# Mutations at the interface of a minibinder with a Cro/Cl family regulator

The target was a Cro/Cl family transcriptional regulator from Alcaligenaceae.

Target sequence: MDNTNLSIAKACEIAKTIQDPHGLLGRKQKKGVTALADLLHVSTAAVNQWLYLRRPVPVAQCVRIEQLTRGAVTRQMLRPDDWASIWPDLNEPN

Starting minibinder sequence: MTLKQLKAILESIYAIIERMEELEARGGRLRELSEEEKAIKYPLEEIADELQKYIDREEEKEKQ

All structures and binding outcomes described here were computed, not measured.

## Acidic residues facing target Arg54 and Arg55

The first candidate, E45K+D56A, altered two acids in the binder's second helix. Glu45 had hydrogen-bonded to target Ser43 and Gln49 and formed a salt bridge with Arg55, while Asp56 had paired with target Arg54. The mutations were predicted to impair binding, and no reliable complex was obtained. Removing two negative charges and adding a positive one probably suited these arginines poorly.

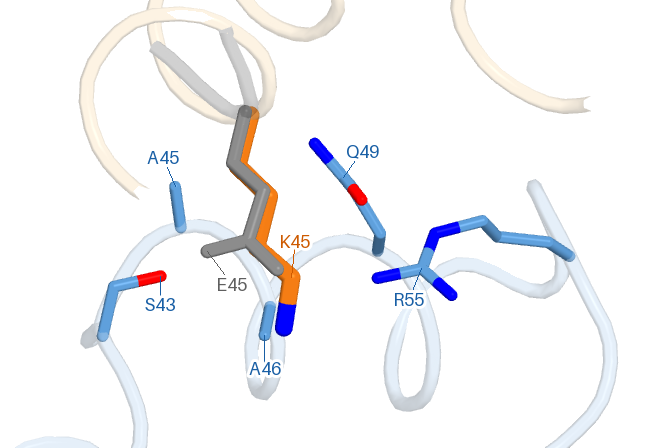
E45K overlaid on the earlier pose near target Ser43, Gln49 and Arg55, with the old side chain gray, the new one orange and target residues blue. Dashes in these pictures mark polar contacts in a single prediction; some don't hold up in repeat predictions, and the text doesn't count them.

E21R replaced a first-helix glutamate that paired with target Arg55 and rested against Pro58. This candidate was predicted to bind worse than the start. Its placement was uncertain, but the charge reversal plausibly turned attraction to Arg55 into repulsion.

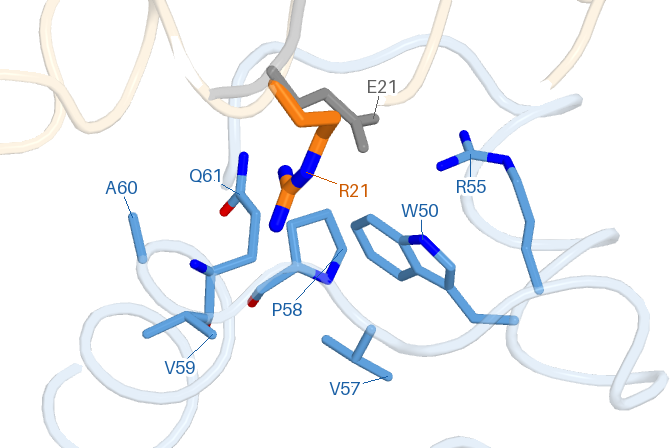
E21R overlaid on the earlier pose, near target Arg55, Pro58 and Gln61.

In E46M+Q52S, both in the second helix, Glu46 had grazed target Ala45 and Gln52 had lain against target Arg54. The pair was predicted to be neutral and was not kept. Met46 and Ser52 made the same contacts as their predecessors. Binder Glu45 lost its salt bridge to target Arg55, suggesting that this particular pairing was dispensable.

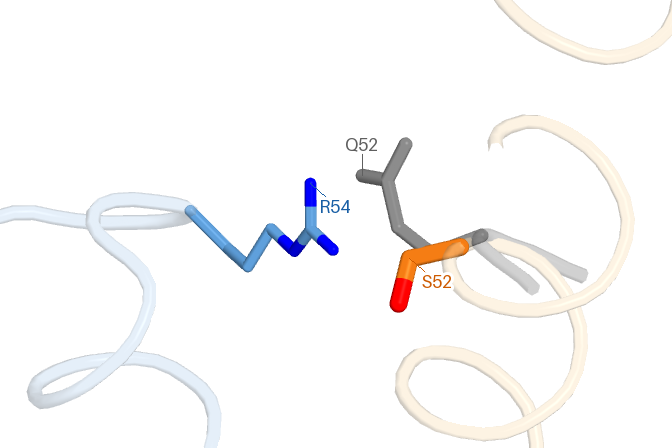
Q52S beside target Arg54.

## The binder's loop and second helix

L30G+D49H changed a loop leucine that touched target Ala60 and a second-helix aspartate that touched target Ala45. The combination was predicted to be deleterious, and the start remained the running best. Without a dependable bound structure, the loss of nonpolar surface could not be separated from the loss of negative charge.

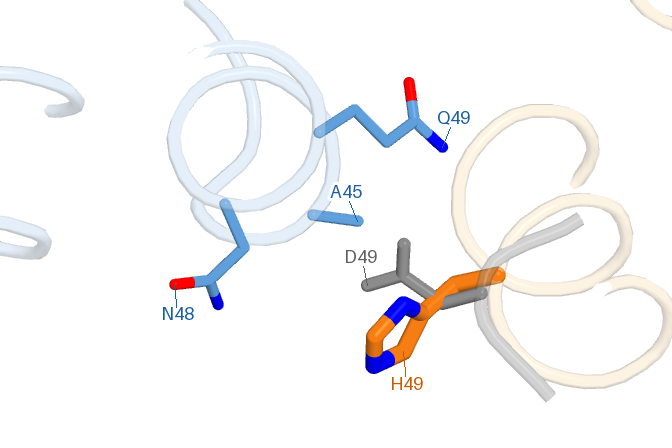
D49H near target Ala45, Asn48 and Gln49.

The next candidate was A25Y+E32K+Y42D. In the loop, Ala25 and Glu32 had only brushed target Ala60 and His41, respectively; in the second helix, Tyr42 had hydrogen-bonded to the backbone of target His41 and lain against Val42 and Ser43. It was predicted to bind far better and became the running best. Tyr25 covered target Val59, Ala60 and Val63 and hydrogen-bonded to Trp87, whereas Lys32 and Asp42 scarcely reached the target. Elsewhere, binder Glu24 gained a salt bridge to target Arg64, Leu30 reached target Val63, and Lys38 bonded to the backbone of target His41. Burial of a nonpolar patch by the new ring was a likely contributor, although no mutation was tested alone.

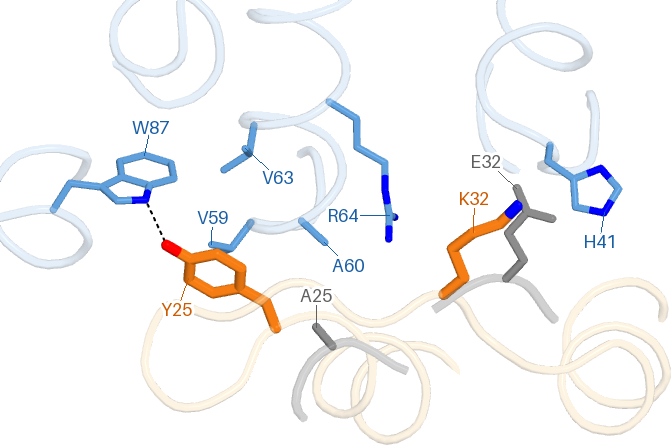
A25Y and E32K with target His41, Val59, Ala60, Val63, Arg64 and Trp87.

Y25A+D42N took the ring away from that patch and neutralized the aspartate beside target Ser43. Binding was predicted to be far worse, with no trustworthy placement. The result supported a role for Tyr25, though Asn42 may have shared responsibility.

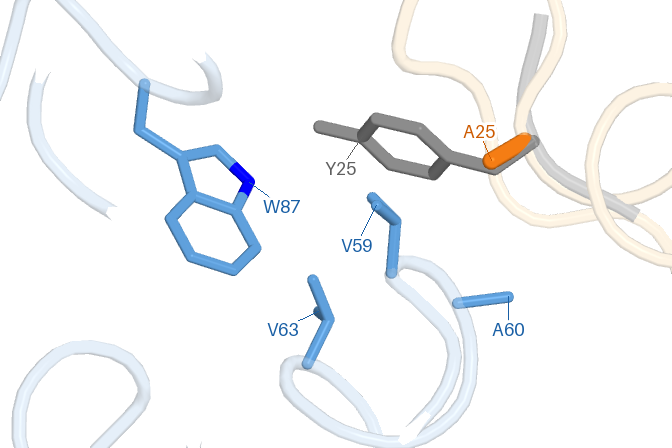
Y25A facing target Val59, Ala60, Val63 and Trp87.

E21L+E24D+E45R changed the glutamates paired with target Arg55 and Arg64, along with Glu45, which contacted target Ser43, Ala46 and Gln49. These mutations were predicted to be strongly deleterious. New contacts could not be assigned, but losing two acids and introducing an arginine probably weakened attraction to this basic surface.

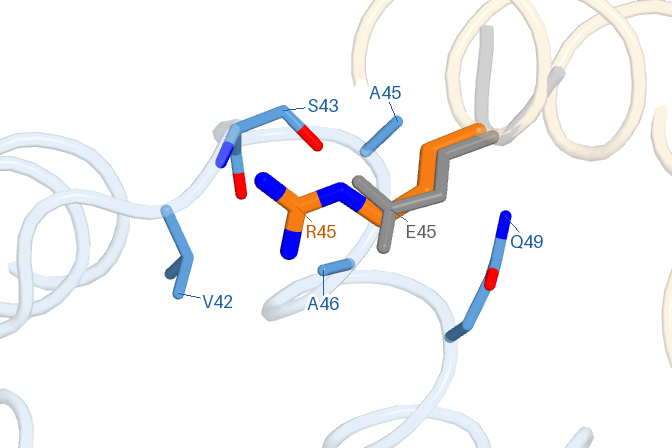
E45R overlaid on the earlier pose, near target Ser43, Ala46 and Gln49.

E45D alone shortened the side chain at target Ser43, Ala46 and Gln49 by one methylene group. It was predicted to improve binding and was carried forward. Asp45 retained the hydrogen bond to Ser43, the contact with Ala46 and the backbone hydrogen bond with Gln49. The contacts thus did not explain the gain, although a shorter acid may lose less freedom on binding.

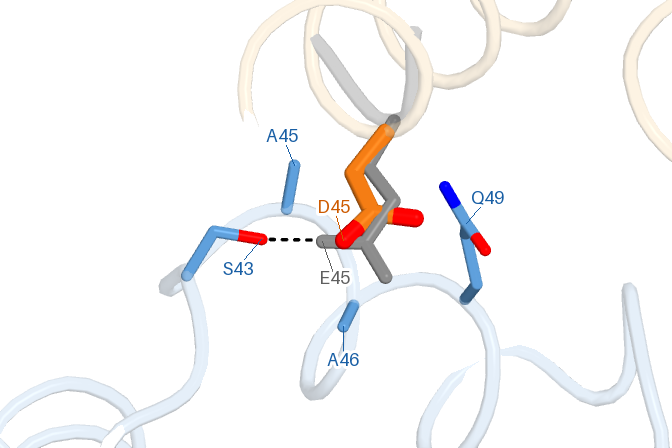
E45D among target Ser43, Ala45, Ala46 and Gln49.

## Around target His41 and Arg64

R31M+K38R replaced a loop arginine that made a backbone hydrogen bond with target Arg64 and a second-helix lysine that by then only skimmed target His41 and Val42. The predicted effect was neutral, leaving the running best unchanged. Met31 preserved the backbone bond, which apparently did not require arginine. Arg38 lay against target His41 and bonded to its backbone, but the added contacts brought no evident net advantage.

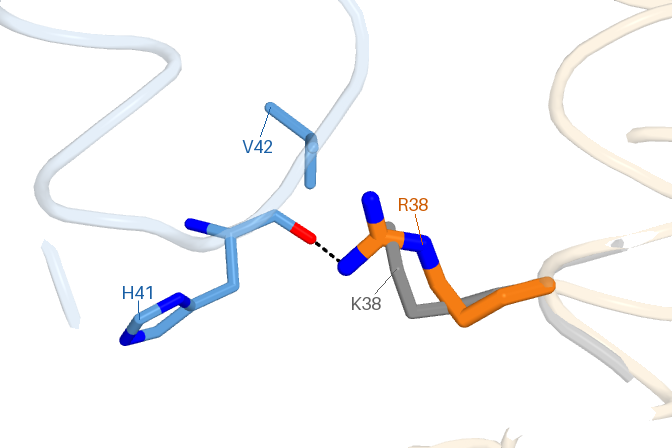
K38R beside target His41 and Val42.

E24V+R31W+K32Y involved three binder neighbours of target Arg64: Glu24 formed the salt bridge, Arg31 made the backbone bond, and Lys32 touched it lightly. The candidate was predicted to bind far worse. Val24 and Trp31 made no lasting contact, while Tyr32 settled against target Leu40, His41 and Arg64. Binder Tyr25 lost target Val59 and Trp87 and bonded to Gln61 instead, suggesting that a shifted loop compounded the loss of the salt bridge.

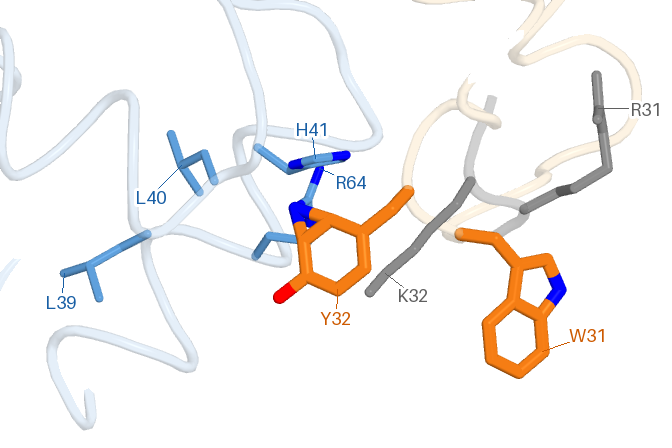
K32Y and R31W near target Leu39, Leu40, His41 and Arg64.

## The first helix at target Arg55

Y14N+E18D altered two first-helix residues, of which Tyr14 leaned on target Arg55 and Glu18 hardly reached it. The pair was predicted to be beneficial and joined the running best. Asn14 engaged Arg55 through hydrogen bonding, including a backbone bond, and Asp18 formed a salt bridge with it. Binder Asp42 and Asp49 also gained contact with target Ser43 and Gln49, respectively. The shorter polar side chains seemed to fit the arginine better, though their separate contributions were unresolved.

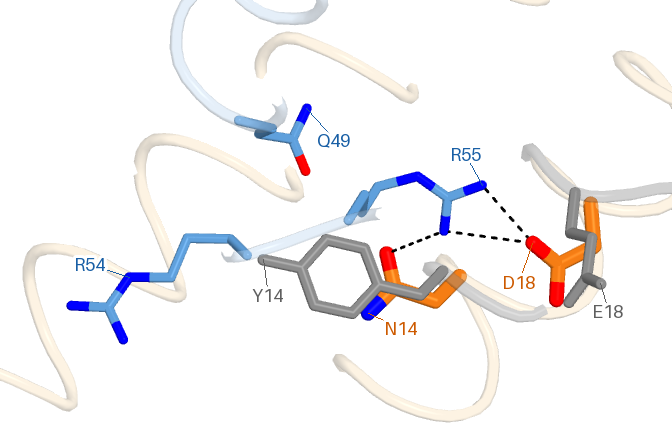
Y14N and E18D with target Gln49, Arg54 and Arg55.

## Loop position 30 and the flanking helices

In L30Q+A48G, the loop leucine had nestled against target Ala60, Val63 and Arg64, and second-helix Ala48 had grazed target Gln49. The mutations were predicted to impair binding severely, and no convincing complex emerged. Glutamine may have been too polar for the patch, and glycine may have destabilized the helix.

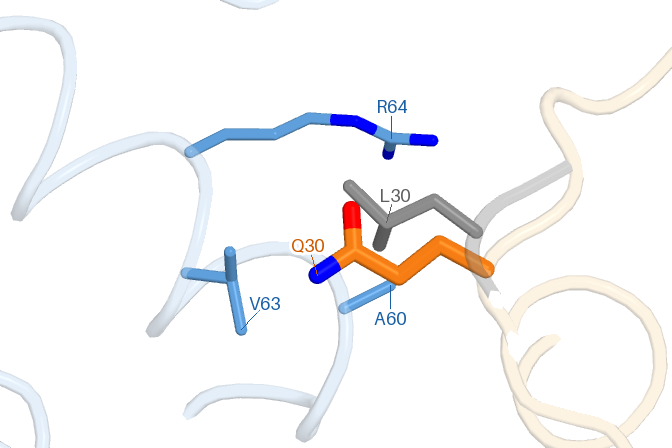
L30Q facing target Ala60, Val63 and Arg64.

L30I+E35R+D45F changed the same leucine and two second-helix acids, Glu35 and Asp45, which hydrogen-bonded to target His41 and Ser43, respectively. This candidate was predicted to bind far worse and could not be placed reliably. A phenylalanine side chain cannot reproduce the bond to Ser43, but any of the three mutations could have contributed.

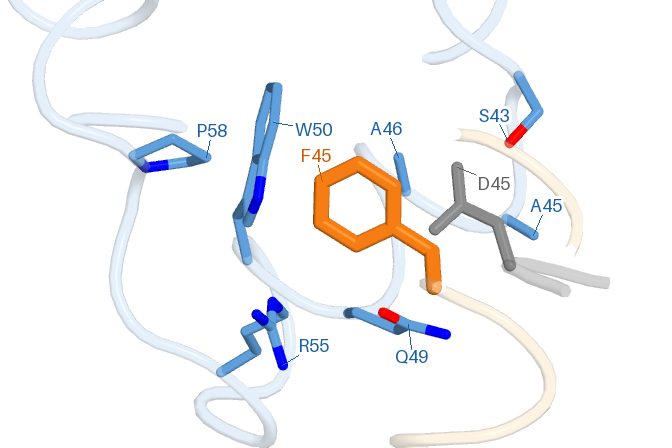
D45F near target Ser43, Ala46, Gln49 and Arg55.

L30G, now on its own, removed the side chain lying against target Ala60, Val63 and Arg64. It was predicted to be strongly deleterious. Gly30 kept only a glancing contact with Arg64. This isolated the importance of the leucine, which probably buried nonpolar surface and may also have steadied the loop.

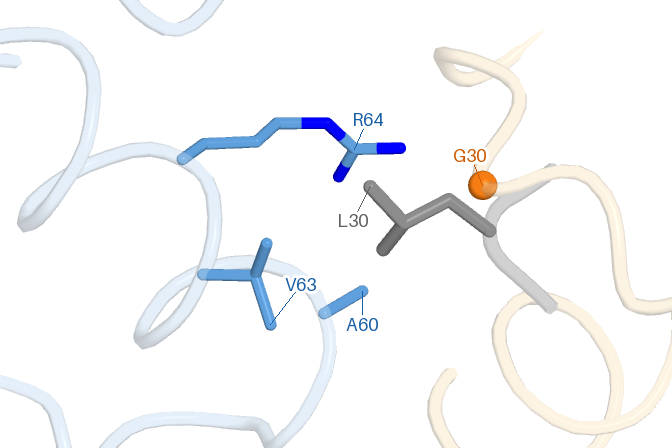
L30G with target Ala60, Val63 and Arg64.

D42L+D56Q replaced second-helix aspartates that touched target Ser43 and paired with target Arg54, respectively. Much worse binding was predicted. Leu42 still met Ser43, and Gln56 hydrogen-bonded to Arg54 in place of the salt bridge. Binder Glu35 and Lys38 lost their hold on target His41, and Asp45 lost its contact with target Ala46. The neutral replacements apparently cost both charge attraction and the seating of the helix.

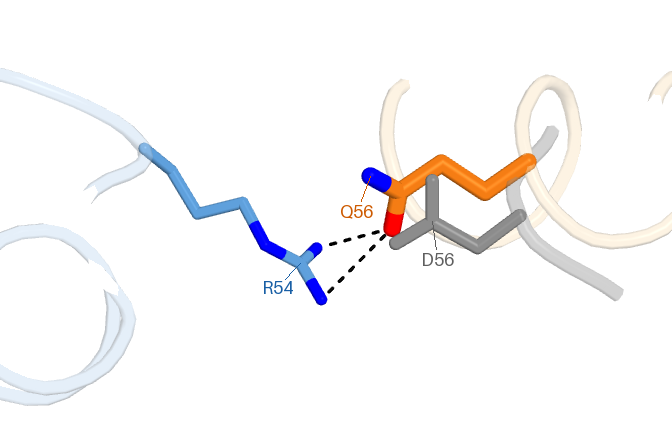
D56Q beside target Arg54.

E21Q+D56N converted the binder's acidic partners of target Arg55 and Arg54 into amides. The pair was predicted to impair binding greatly. Gln21 stayed against target Pro58 without a salt bridge, Asn56 had no stable contact, and binder Asn14 lost its backbone bond with Arg55. Because side-chain size hardly changed, charge was probably what mattered at one or both sites.

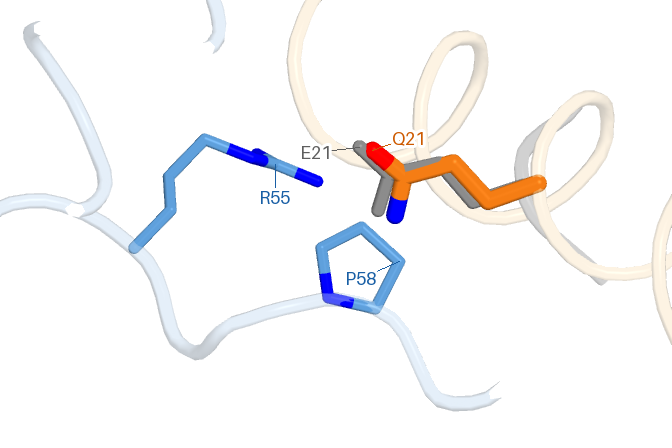
E21Q near target Arg55 and Pro58.

E24T+L30I altered the glutamate paired with target Arg64 and the leucine on target Ala60, Val63 and Arg64. The combination was predicted to be markedly deleterious. Thr24 offered Arg64 only a hydrogen bond, Ile30 no longer rested on Ala60, and binder Glu21 exchanged its salt bridge to target Arg55 for contacts with Gln61. Both weaker charge pairing and the different branching of isoleucine were plausible causes.

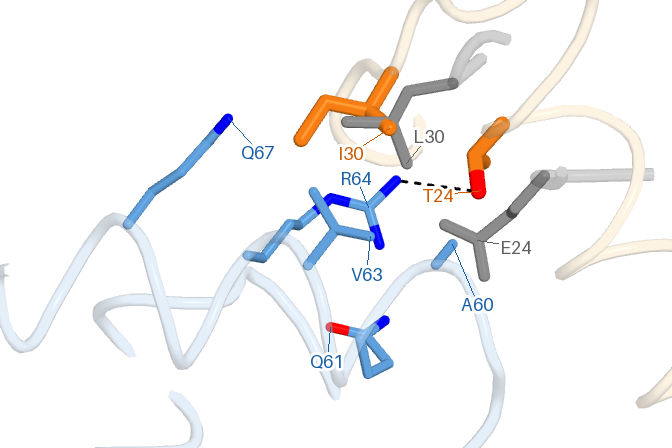
L30I and E24T near target Ala60, Gln61, Val63 and Arg64.

In I17V+E46P, first-helix Ile17 had lain against target Arg55, and Glu46 had brushed target Ala45. The candidate was predicted to bind far worse. Val17 still contacted Arg55 and Pro46 pressed against Ala45, but binder Asn14, Glu35 and Asp42 each lost an interaction. Since methionine had appeared tolerable at position 46, distortion of the second helix by proline was a reasonable, though unproven, explanation.

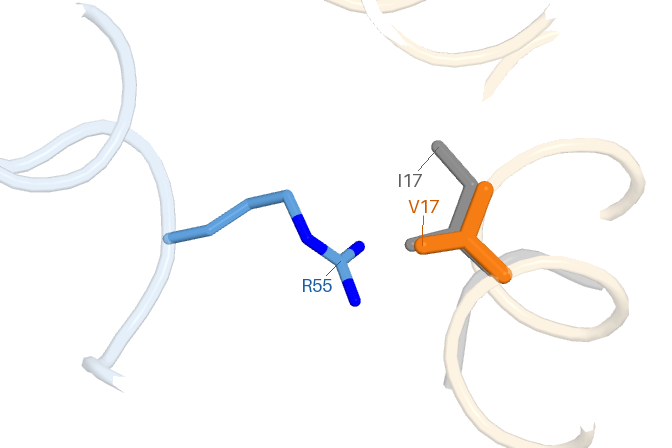
I17V beside target Arg55.

L30F introduced an aromatic ring where leucine met target Ala60, Val63 and Arg64. It was predicted to impair binding severely. Phe30 retained only Ala60, and binder Arg31 lost its backbone bond with Arg64. The site therefore seemed to require the shape of leucine as well as its hydrophobicity.

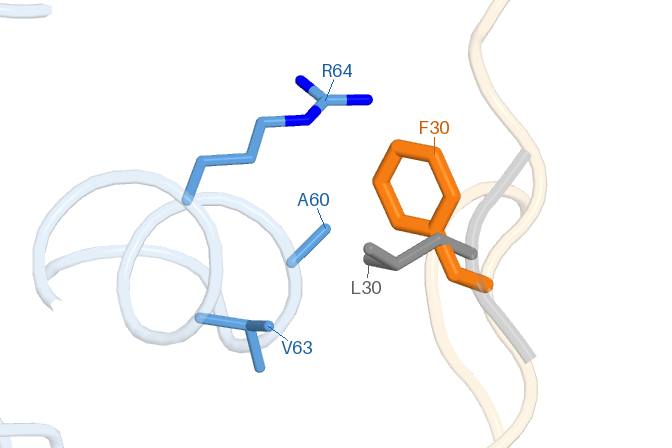
L30F facing target Ala60, Val63 and Arg64.

## The interface as a whole

The best design overall carried Y14N+E18D+A25Y+E32K+Y42D+E45D. It was predicted to bind far better than the start, with a confidently modelled interface.

Final sequence: MTLKQLKAILESINAIIDRMEELEYRGGRLRKLSEEEKAIKDPLDEIADELQKYIDREEEKEKQ

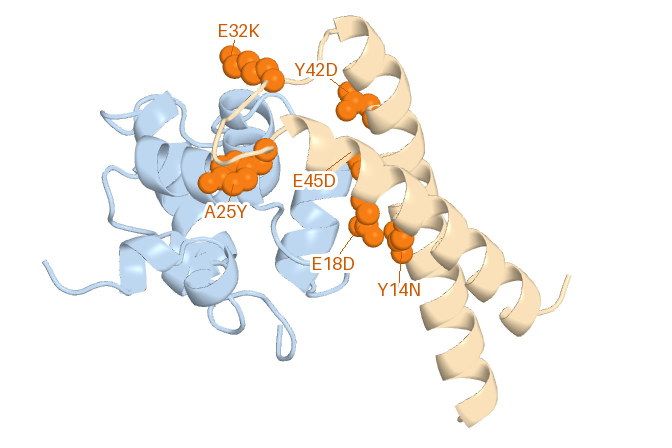
The final complex, with the target pale blue, the binder pale orange and side chains that differ from the start as orange spheres.

The predictions favored a binder that met the target's arginines with acids: Asp18 and Glu21 at target Arg55, supported by Asn14 and Ile17; Glu24 at target Arg64; and Asp56 at target Arg54. In the binder's loop, they favored Tyr25 lying over target Val59 and Ala60 and bonding to Trp87, together with leucine specifically at position 30. Along the second helix, they preferred a short acid at position 45 for target Ser43, while binder Glu35 and Lys38 contacted target His41.

Binder positions 31, 38, 46 and 52 appeared to tolerate some substitution. The predictions disfavored reversing the charge at position 21 and making position 30 smaller or bulkier. On the less direct evidence of combined mutations, they also disfavored neutralizing the acids paired with arginines, removing the ring at position 25, placing a basic or aromatic residue at position 45, and introducing proline or glycine into the second helix.